# Fitting a Nanobody to a Charged Patch on a DRTGG Domain-Containing Protein

The target is a DRTGG domain-containing protein from Rhodococcus, possibly one domain of a longer chain. The binder is a nanobody of 113 residues. Both chains are numbered sequentially from their first residue.

Target sequence: MTISAEVNCVETASRTRRVLFVGRPGAGTELTRWVALRQWASDRGIESITECEGDVVCAIATEDVLDGLCSPSDAMAMQLARARGVPCVGVRDAHVLQDAI

Starting binder sequence: EVQLVESGGGVVQPGGSLRLSCVASRIIIGLLRMAWYRQTPGNQRDWLATIRSDGSIRYADSVKGRFTVSRDNAKNTVYLQMNSLRPEDTALYYCRDTIYGYWGQGTLVTVSS

The predicted pose of the binder on its target:
């Protein structure tokens, strides 16, 4: 049934998972983890975004963002994500998401 | 609905002290990160300090050593103790829940002779 295969491809593509990355990582370990998380997402076909749009499965925020030391646009992205019920974690704790996604 | 209510602002002379309070309702501040900000007319709000759920505190360099944040979980209240006040500390002071993003209405601090 060729129609079924084509429909599955479209449905799979339309449900591309997205991860919201919020903030600017500090130097050192946070930056290293941040880069690794973005690469990990790319390797799995997960789209990395900066505005909370579409099918967002989680938000990953820097420590500055979690402390409230961030730009107005970063604050708005976090507020929108939380209003939509999107799980939000820090860069340090994001490794647990790699096992669940 | 969640409310954050600041109080304790007022007029004080340079070198003086004030203690601000932020009373929260319908959220448990001990489970959150709570922050203090201030704003002067025509400027963005400046971050001052954050107290985290584990009790650790981070301060902006501009207020470190003069301002102290504390928390009383039983009263669901965060405090900002401001010492050695200067005219440049004159501002509207806000508390905020940085996790869910709720803001208080602000309390005015004026430092002048």
């Amino acid at each position: 049934m060729t129609i079924s295969a084509e429909v599955n491809c479209v449905e799979t593509a339309s449900r591309t998972r997205r991860v919201l990355f919020v903030g600017r990582p500090g130097a050192g370990t946070e930056l290293t983890r941040w880069v690794a998380l973005r690469q990990w997402a790319s390797d799995r076909g997960i789209e990395s975004i900066t505005e909370c749009e579409g099918d967002v499965v989680c938000a990953i925020a820097t420590e500055d963002v979690l402390d409230g030391l961030c730009s107005p646009s970063d604050a708005m992205a976090m507020q929108l994500a939380r209003a939509r019920g999107v799980p939000c974690v820090g860069v340090r704790d994001a490794h647990v998401l790699q096992d669940a996604i | 609905e969640v409310q954050l209510v600041e109080s304790g602002g007022g007029v004080v002379q340079p070198g003086g002290s004030l203690r601000l309070s932020c009373v929260a309702s319908r959220i448990i501040i001990g489970l959150l990160r709570m922050a203090w900000y201030r704003q002067t007319p025509g400027n963005q709000r400046d971050w001052l300090a954050t107290i985290r759920s584990d009790g650790s505190i981070r301060y902006a360099d501009s207020v470190k050593g003069r301002f102290t944040v504390s928390r009383d979980n039983a009263k669901n209240t965060v405090y900002l103790q401001m010492n050695s006040l200067r005219p440049e500390d004159t501002a509207l002071y806000y508390c905020r829940d940085t996790i869910y993003g709720y803001w208080g209405q602000g309390t005015l601090v004026t430092v002048s002779s």

The site poses a mixed chemical problem. Target residues Glu63, Asp64, Asp67 and Asp93 carry negative charge, Arg82 and Arg92 carry positive charge, and Leu66, Leu69 and Val89 offer small greasy surfaces between them. A binder has to answer each with the right partner. Structures here are modelled, and every effect on binding is a structure prediction model's own judgement of the interface; nothing is measured.

Each variant is compared with the baseline, the best design so far. A variant predicted to bind better becomes the new baseline; otherwise the baseline stays as it is.

1. The first variant is p.Arg33Thr, in CDR1. Arg33 forms salt bridges with target Glu63 and Asp67 and lies against Leu66. Predicted binding strength for this variant seems far lower than for the baseline, which stays. The model finds no placement it trusts for Thr33. Threonine is short and uncharged, so it probably cannot replace the lost salt bridges.

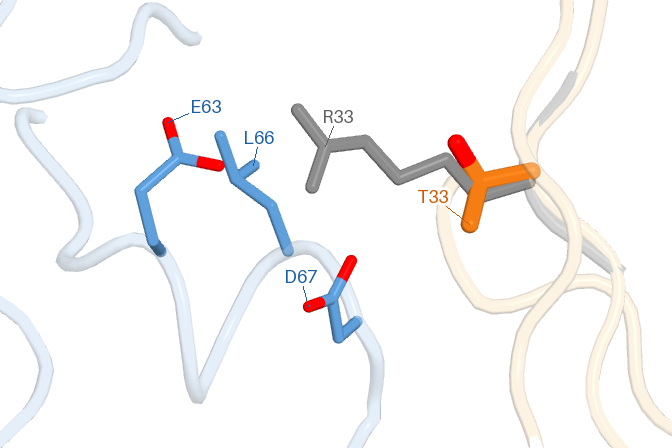
Close-up of p.Arg33Thr near target Glu63, Leu66 and Asp67, with the old side chain gray, the new one orange and target residues blue. Dashes in these pictures mark polar contacts in a single prediction; only those that persist from model to model count as bonds in the text.

2. Next comes p.Arg52Pro + p.Arg58Lys, both in CDR2. Arg52 pairs with target Asp67, and Arg58 with Asp64 and Asp67. With both swaps installed, the binder will, by prediction, prove a far inferior one, so the baseline holds. Neither new residue is placed reliably. Pro52 has no charge to offer Asp67, a likely cost, but the two swaps cannot be judged separately.

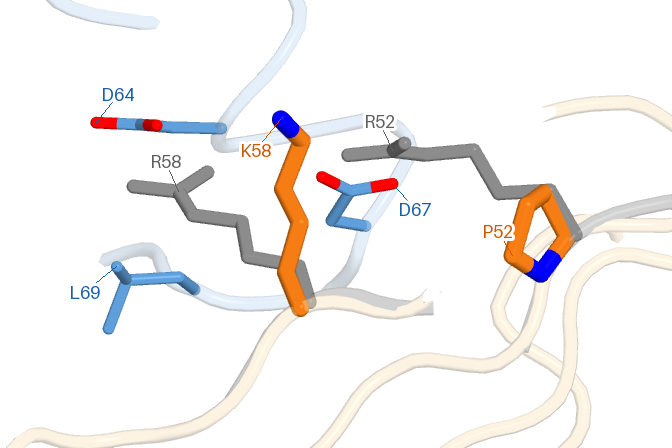
Close-up of p.Arg52Pro + p.Arg58Lys on the baseline's pose, with target Asp64, Asp67 and Leu69.

3. This variant is p.Arg58Lys + p.Thr98Val. Arg58 again bridges to target Asp64 and Asp67, while Thr98, in CDR3, hydrogen-bonds to the backbone of Leu66 and rests against Asp67 and Gly68. The way I see it, the pair is a heavy predicted loss for binding, and the baseline is kept. The modelled interface is too uncertain to read. Valine lacks threonine's hydroxyl, which may matter, though Lys58 could share the blame.

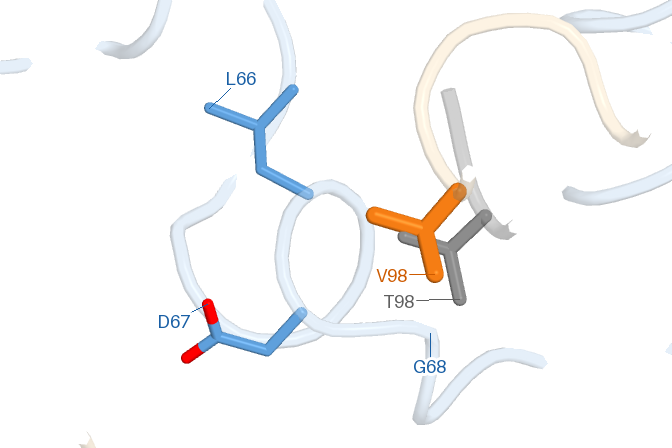
Close-up of p.Thr98Val near target Leu66, Asp67 and Gly68.

4. Now p.Arg33Lys + p.Arg58Thr alters both arginines that face the acidic cluster: Arg33 with target Glu63 and Asp67, Arg58 with Asp64 and Asp67. Predicted binding strength seems far lower than for the baseline, which remains. No dependable contacts emerge. Thr58 gives up a positive charge among acids, a plausible cause, while the effect of Lys33 stays hidden behind it.

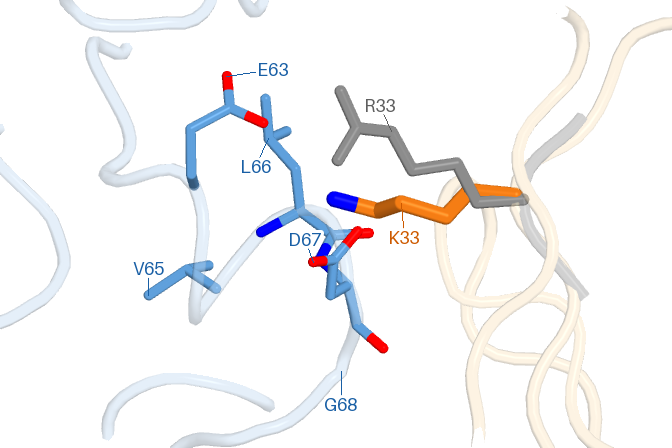
Close-up of p.Arg33Lys on the baseline's pose, with target Glu63, Val65, Leu66, Asp67 and Gly68.

5. The variant p.Arg52Tyr + p.Ile99Tyr + p.Tyr100Thr spans CDR2 and CDR3. Arg52 bridges to target Asp67, Ile99 makes a hydrogen bond from its backbone to Arg82, and Tyr100 only grazes Gln79 and Arg82. With these swaps installed, the binder will, by prediction, prove far inferior, and the baseline stands. The new residues have no settled position. Losing the charge at 52 may contribute, but three swaps together leave the cause open.

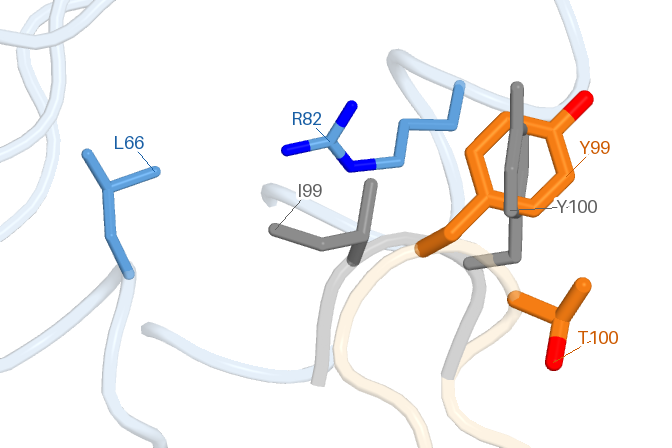
Close-up of p.Ile99Tyr + p.Tyr100Thr on the baseline's pose, with target Leu66 and Arg82.

6. Here p.Ala35Gly + p.Arg96Ser + p.Gly101Asn changes three residues at the edge of the contact: Ala35 is lightly in touch with target Asp67, Arg96 with Gly68 and Ala75, and Gly101 with Gln79. The way I see it, the trio is a severe predicted loss for binding; the baseline is unchanged. The model cannot place the variant with confidence, and such faint starting contacts do not explain so large a drop.

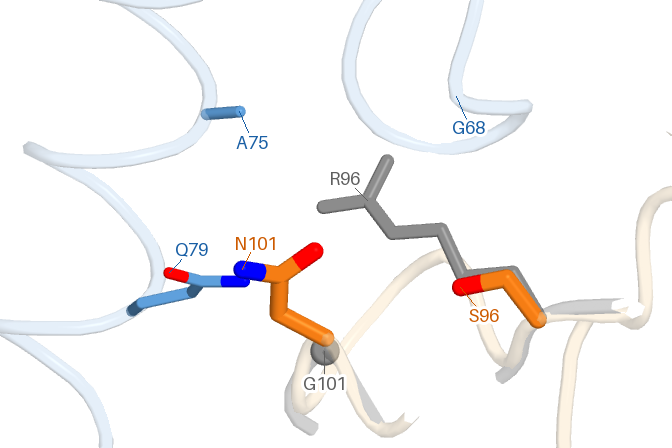
Close-up of p.Arg96Ser + p.Gly101Asn on the baseline's pose, with target Gly68, Ala75 and Gln79.

7. The variant p.Arg33Lys + p.Ala35Phe + p.Ile99Leu touches CDR1 and CDR3. Arg33 holds target Glu63 and Asp67, Ala35 sits lightly by Asp67, and Ile99 bonds to Arg82 through its backbone. Predicted binding strength seems far lower than for the baseline, which is retained. Again the pose is unreliable. Phe35 is much bulkier than alanine and may crowd the interface, but no swap is isolated.

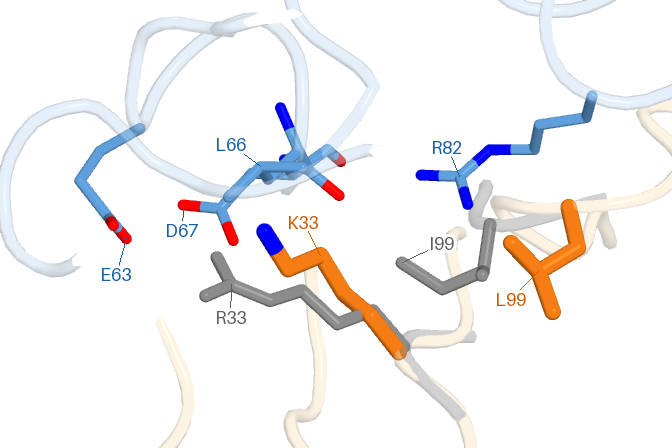
Close-up of p.Arg33Lys + p.Ile99Leu on the baseline's pose, with target Glu63, Leu66, Asp67 and Arg82.

8. In p.Leu31Phe + p.Ser53Thr, one swap is in CDR1 and the other in CDR2, and neither original residue has a steady contact with the target. With both installed, the binder will, by prediction, prove about equivalent, so the baseline is not replaced. Phe31 and Thr53 also stay clear of the target, which probably explains the small effect, although the backbone hydrogen bond from Ile99 to target Arg82 disappears.

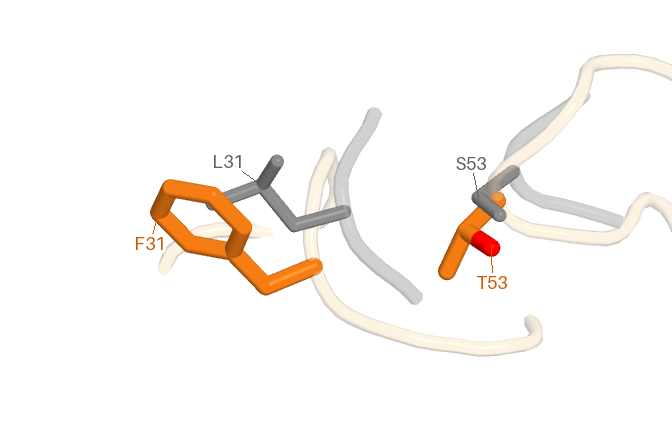
Close-up of p.Leu31Phe + p.Ser53Thr, with no target residue near enough to be drawn.

9. The single swap p.Thr98Ile returns to CDR3, where Thr98 hydrogen-bonds to the backbone of target Leu66 and nestles against Asp67 and Gly68. The way I see it, it is a large predicted loss for binding, and the baseline stays. Ile98 has no trustworthy placement. Isoleucine is greasy and has no hydroxyl, so the likely cost is that hydrogen bond.

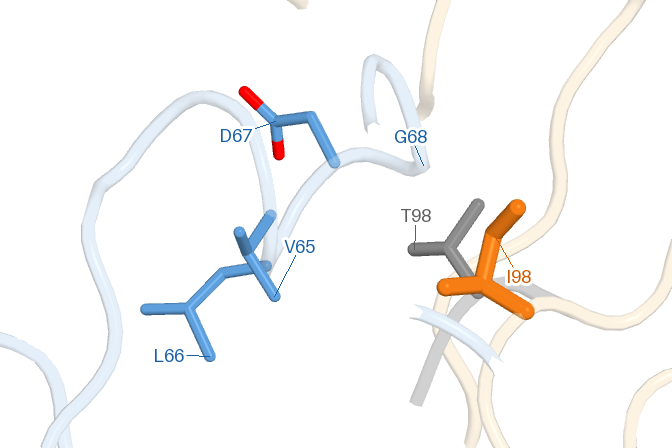
Close-up of p.Thr98Ile near target Val65, Leu66, Asp67 and Gly68.

10. With p.Arg96Ser + p.Thr98Leu, Arg96 starts in slight contact with target Gly68 and Ala75, and Thr98 has the contacts just described. Predicted binding strength seems lower than for the baseline, plainly but not drastically, so the baseline is kept. Leu98 still rests against Asp67 and Gly68 but loses the hydrogen bond to Leu66, a probable cost. Ser96 touches nothing steadily, and its share is unknown.

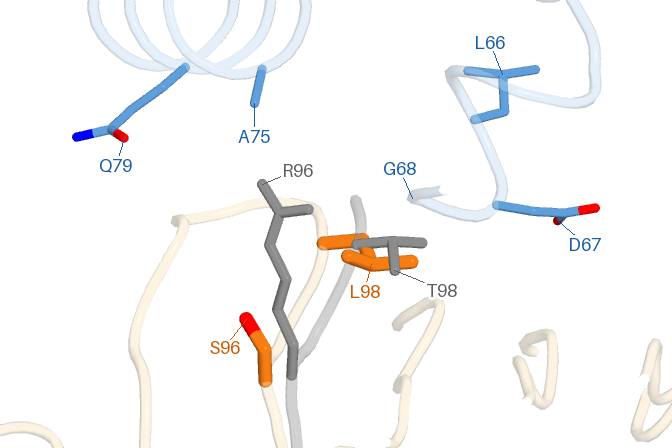
Close-up of p.Arg96Ser + p.Thr98Leu near target Leu66, Asp67, Gly68, Ala75 and Gln79.

11. The variant p.Arg33Ile + p.Arg96Gln + p.Gly101Met removes two positive charges. Arg33 bridges to target Glu63 and Asp67; Arg96 and Gly101 have only marginal contacts, with Gly68 and Ala75 and with Gln79. With these swaps installed, the binder will, by prediction, prove far inferior, and the baseline remains. No reliable interface forms. Ile33 cannot pair with acids, which probably hurts, though the other two swaps may add to it.

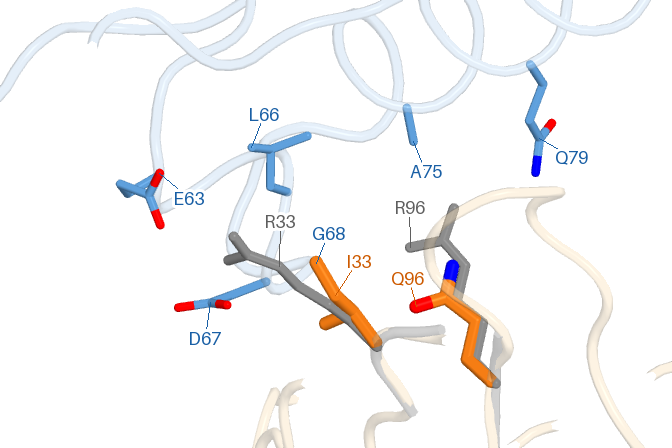
Close-up of p.Arg33Ile + p.Arg96Gln on the baseline's pose, with target Glu63, Leu66, Asp67, Gly68, Ala75 and Gln79.

12. The swap p.Ile99Phe stands alone. Ile99 contributes a backbone hydrogen bond to target Arg82. The way I see it, this is a clear predicted gain for binding, and the variant becomes the new baseline. The pose shifts: Phe99 lies against Val89 and Asp93 and bonds backbone to backbone with Cys88, while binder Tyr37 now hydrogen-bonds to the backbone of Asp67. The larger aromatic ring probably helps by covering more of the target.

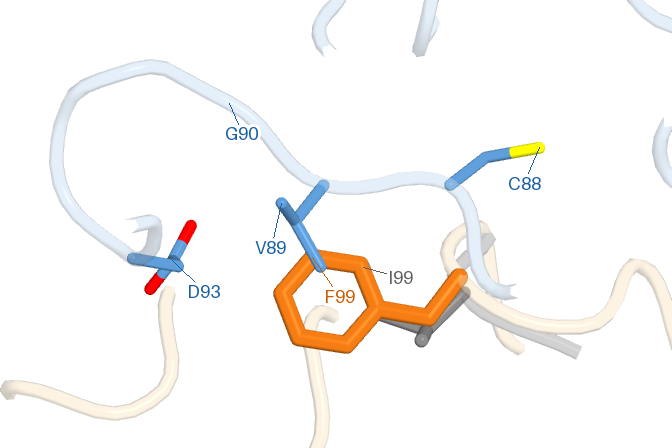
Close-up of p.Ile99Phe, with the old binder laid onto the new pose, near target Cys88, Val89, Gly90 and Asp93.

13. In CDR2, p.Ser53Leu + p.Ile57Thr follows. After the shift, Ser53 hydrogen-bonds to target Asp93, while Ile57 has no steady contact. Predicted binding strength seems clearly higher than for the baseline, so this variant takes its place. Leu53 rests against Asp93, Thr57 still touches nothing, and Phe99 now also reaches Leu66 and bonds through its backbone to Arg82. Better-seated Phe99 may be the reason, but the credit cannot be divided.

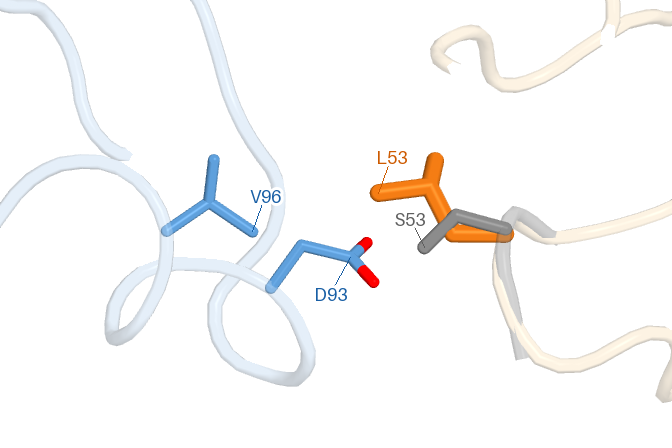
Close-up of p.Ser53Leu near target Asp93 and Val96.

14. The swap p.Arg52Asn is tested alone. In the current pose Arg52 bridges to target Glu63 but also lies close to Arg92, a like charge. With Asn52 installed, the binder will, by prediction, prove inferior by a plain margin, and the baseline stays. Asn52 keeps only Arg92. Being neutral, it cannot hold the salt bridge, yet binder Arg58 gains one with Glu63, so the contacts do not fully explain the loss.

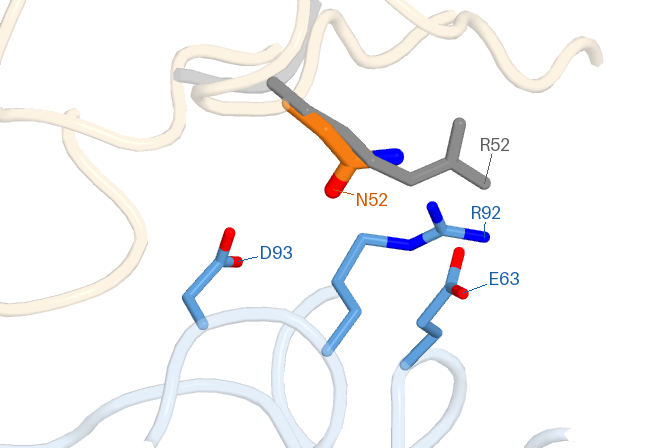
Close-up of p.Arg52Asn near target Glu63, Arg92 and Asp93.

15. The variant p.Leu53Tyr + p.Asp54His + p.Gly101Val starts from Leu53 against target Asp93, Asp54 in a salt bridge with Arg92, and Gly101 just within reach of Arg82. The way I see it, the set is a major predicted loss for binding; the baseline is untouched. The new contacts cannot be trusted. Histidine lacks aspartate's negative charge, so losing the bridge to Arg92 may matter, but the swaps are not separated.

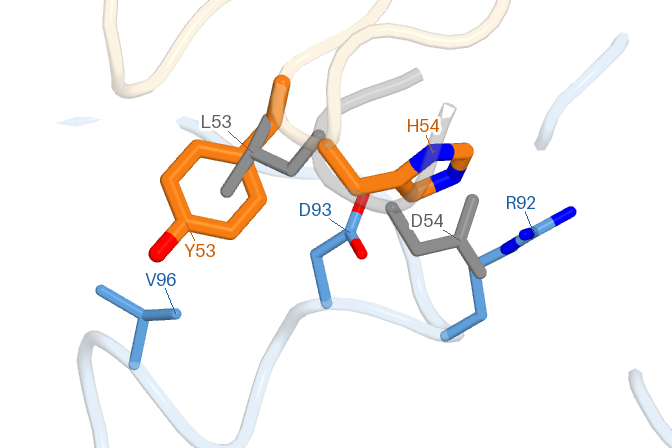
Close-up of p.Leu53Tyr + p.Asp54His near target Arg92, Asp93 and Val96.

16. Now p.Ile28Pro + p.Arg52Gly + p.Tyr100Ser is tried. Ile28 is clear of the target, Arg52 contacts Glu63 and Arg92 as before, and Tyr100 only skims Arg82. Predicted binding strength seems clearly higher than for the baseline, and the variant replaces it. Gly52 and Pro28 touch nothing steadily, Ser100 still skims Arg82, and Arg33 gains a hydrogen bond to the backbone of Glu63. Relief from the like charge of Arg92 cannot be the whole reason, since Asn52 also removes it and fares worse.

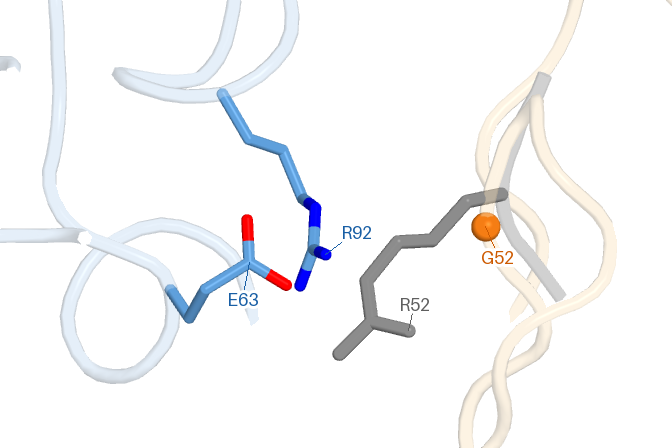
Close-up of p.Arg52Gly near target Glu63 and Arg92.

17. The last variant is p.Arg58Asn + p.Phe99Pro + p.Gly101Arg. Arg58 bridges to target Asp64 and Asp67 and hydrogen-bonds to the backbone of Glu63; Phe99 covers Leu66, Cys88, Val89 and Asp93; Gly101 is slightly in contact with Arg82. With these swaps installed, the binder will, by prediction, prove far inferior, so the baseline stands. No firm pose survives. Asn58 loses a charge and Pro99 an aromatic ring, both plausible costs that remain entangled.

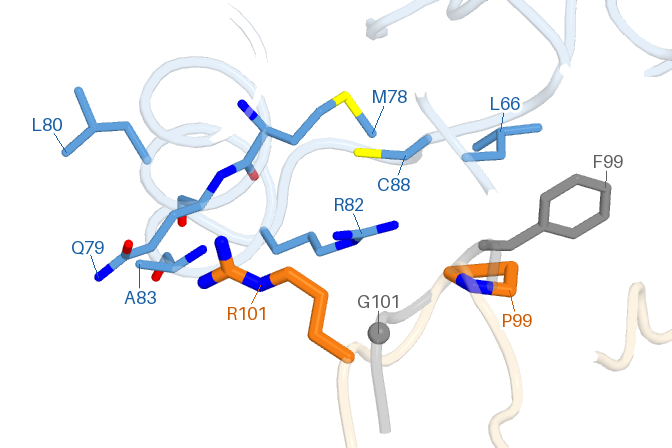
Close-up of p.Phe99Pro + p.Gly101Arg on the baseline's pose, with target Leu66, Met78, Gln79, Leu80, Arg82, Ala83 and Cys88.

The best design overall is therefore the variant from trial 16, predicted to bind far better than the starting binder.

Final binder sequence: EVQLVESGGGVVQPGGSLRLSCVASRIPIGLLRMAWYRQTPGNQRDWLATIGLDGSTRYADSVKGRFTVSRDNAKNTVYLQMNSLRPEDTALYYCRDTFSGYWGQGTLVTVSS

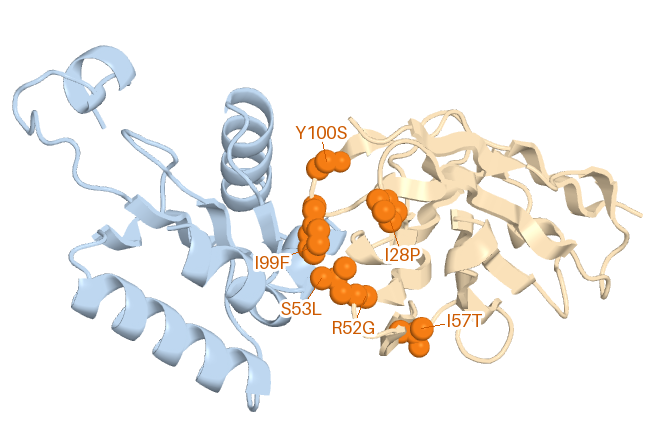
The whole final complex, with the target pale blue, the binder pale orange and the side chains that differ from the start shown as orange spheres.

What does this target want from a binder? The predictions favor arginine at binder positions 33 and 58, facing target Glu63, Asp64 and Asp67. Threonine at 33 fails on its own; lysine at either position fails only in company, so its own effect is unproven. At 98 they favor threonine: isoleucine alone is costly, and valine and leucine fare worse in combinations. In the final pose, however, Thr98 bonds to Arg82 through its backbone, so its hydroxyl may not be the full story.

Position 99 favors a large aromatic side chain, phenylalanine, against Leu66, Cys88 and Val89. Tyrosine, leucine and proline there appear only in losing combinations. Leucine at 53 and aspartate at 54, facing Asp93 and Arg92, belong to the best design, but neither is isolated. Position 52 depends on context: glycine is part of a gain, while asparagine alone is a loss. Tyr37, Trp47 and Thr50 also contact the target around Asp67 but are never varied.

The safest course, on these predictions, is to keep positive charge opposite the acidic cluster, avoid greasy replacements at 98, and avoid changing several contact residues at once, which often leaves no readable interface and no clear lesson.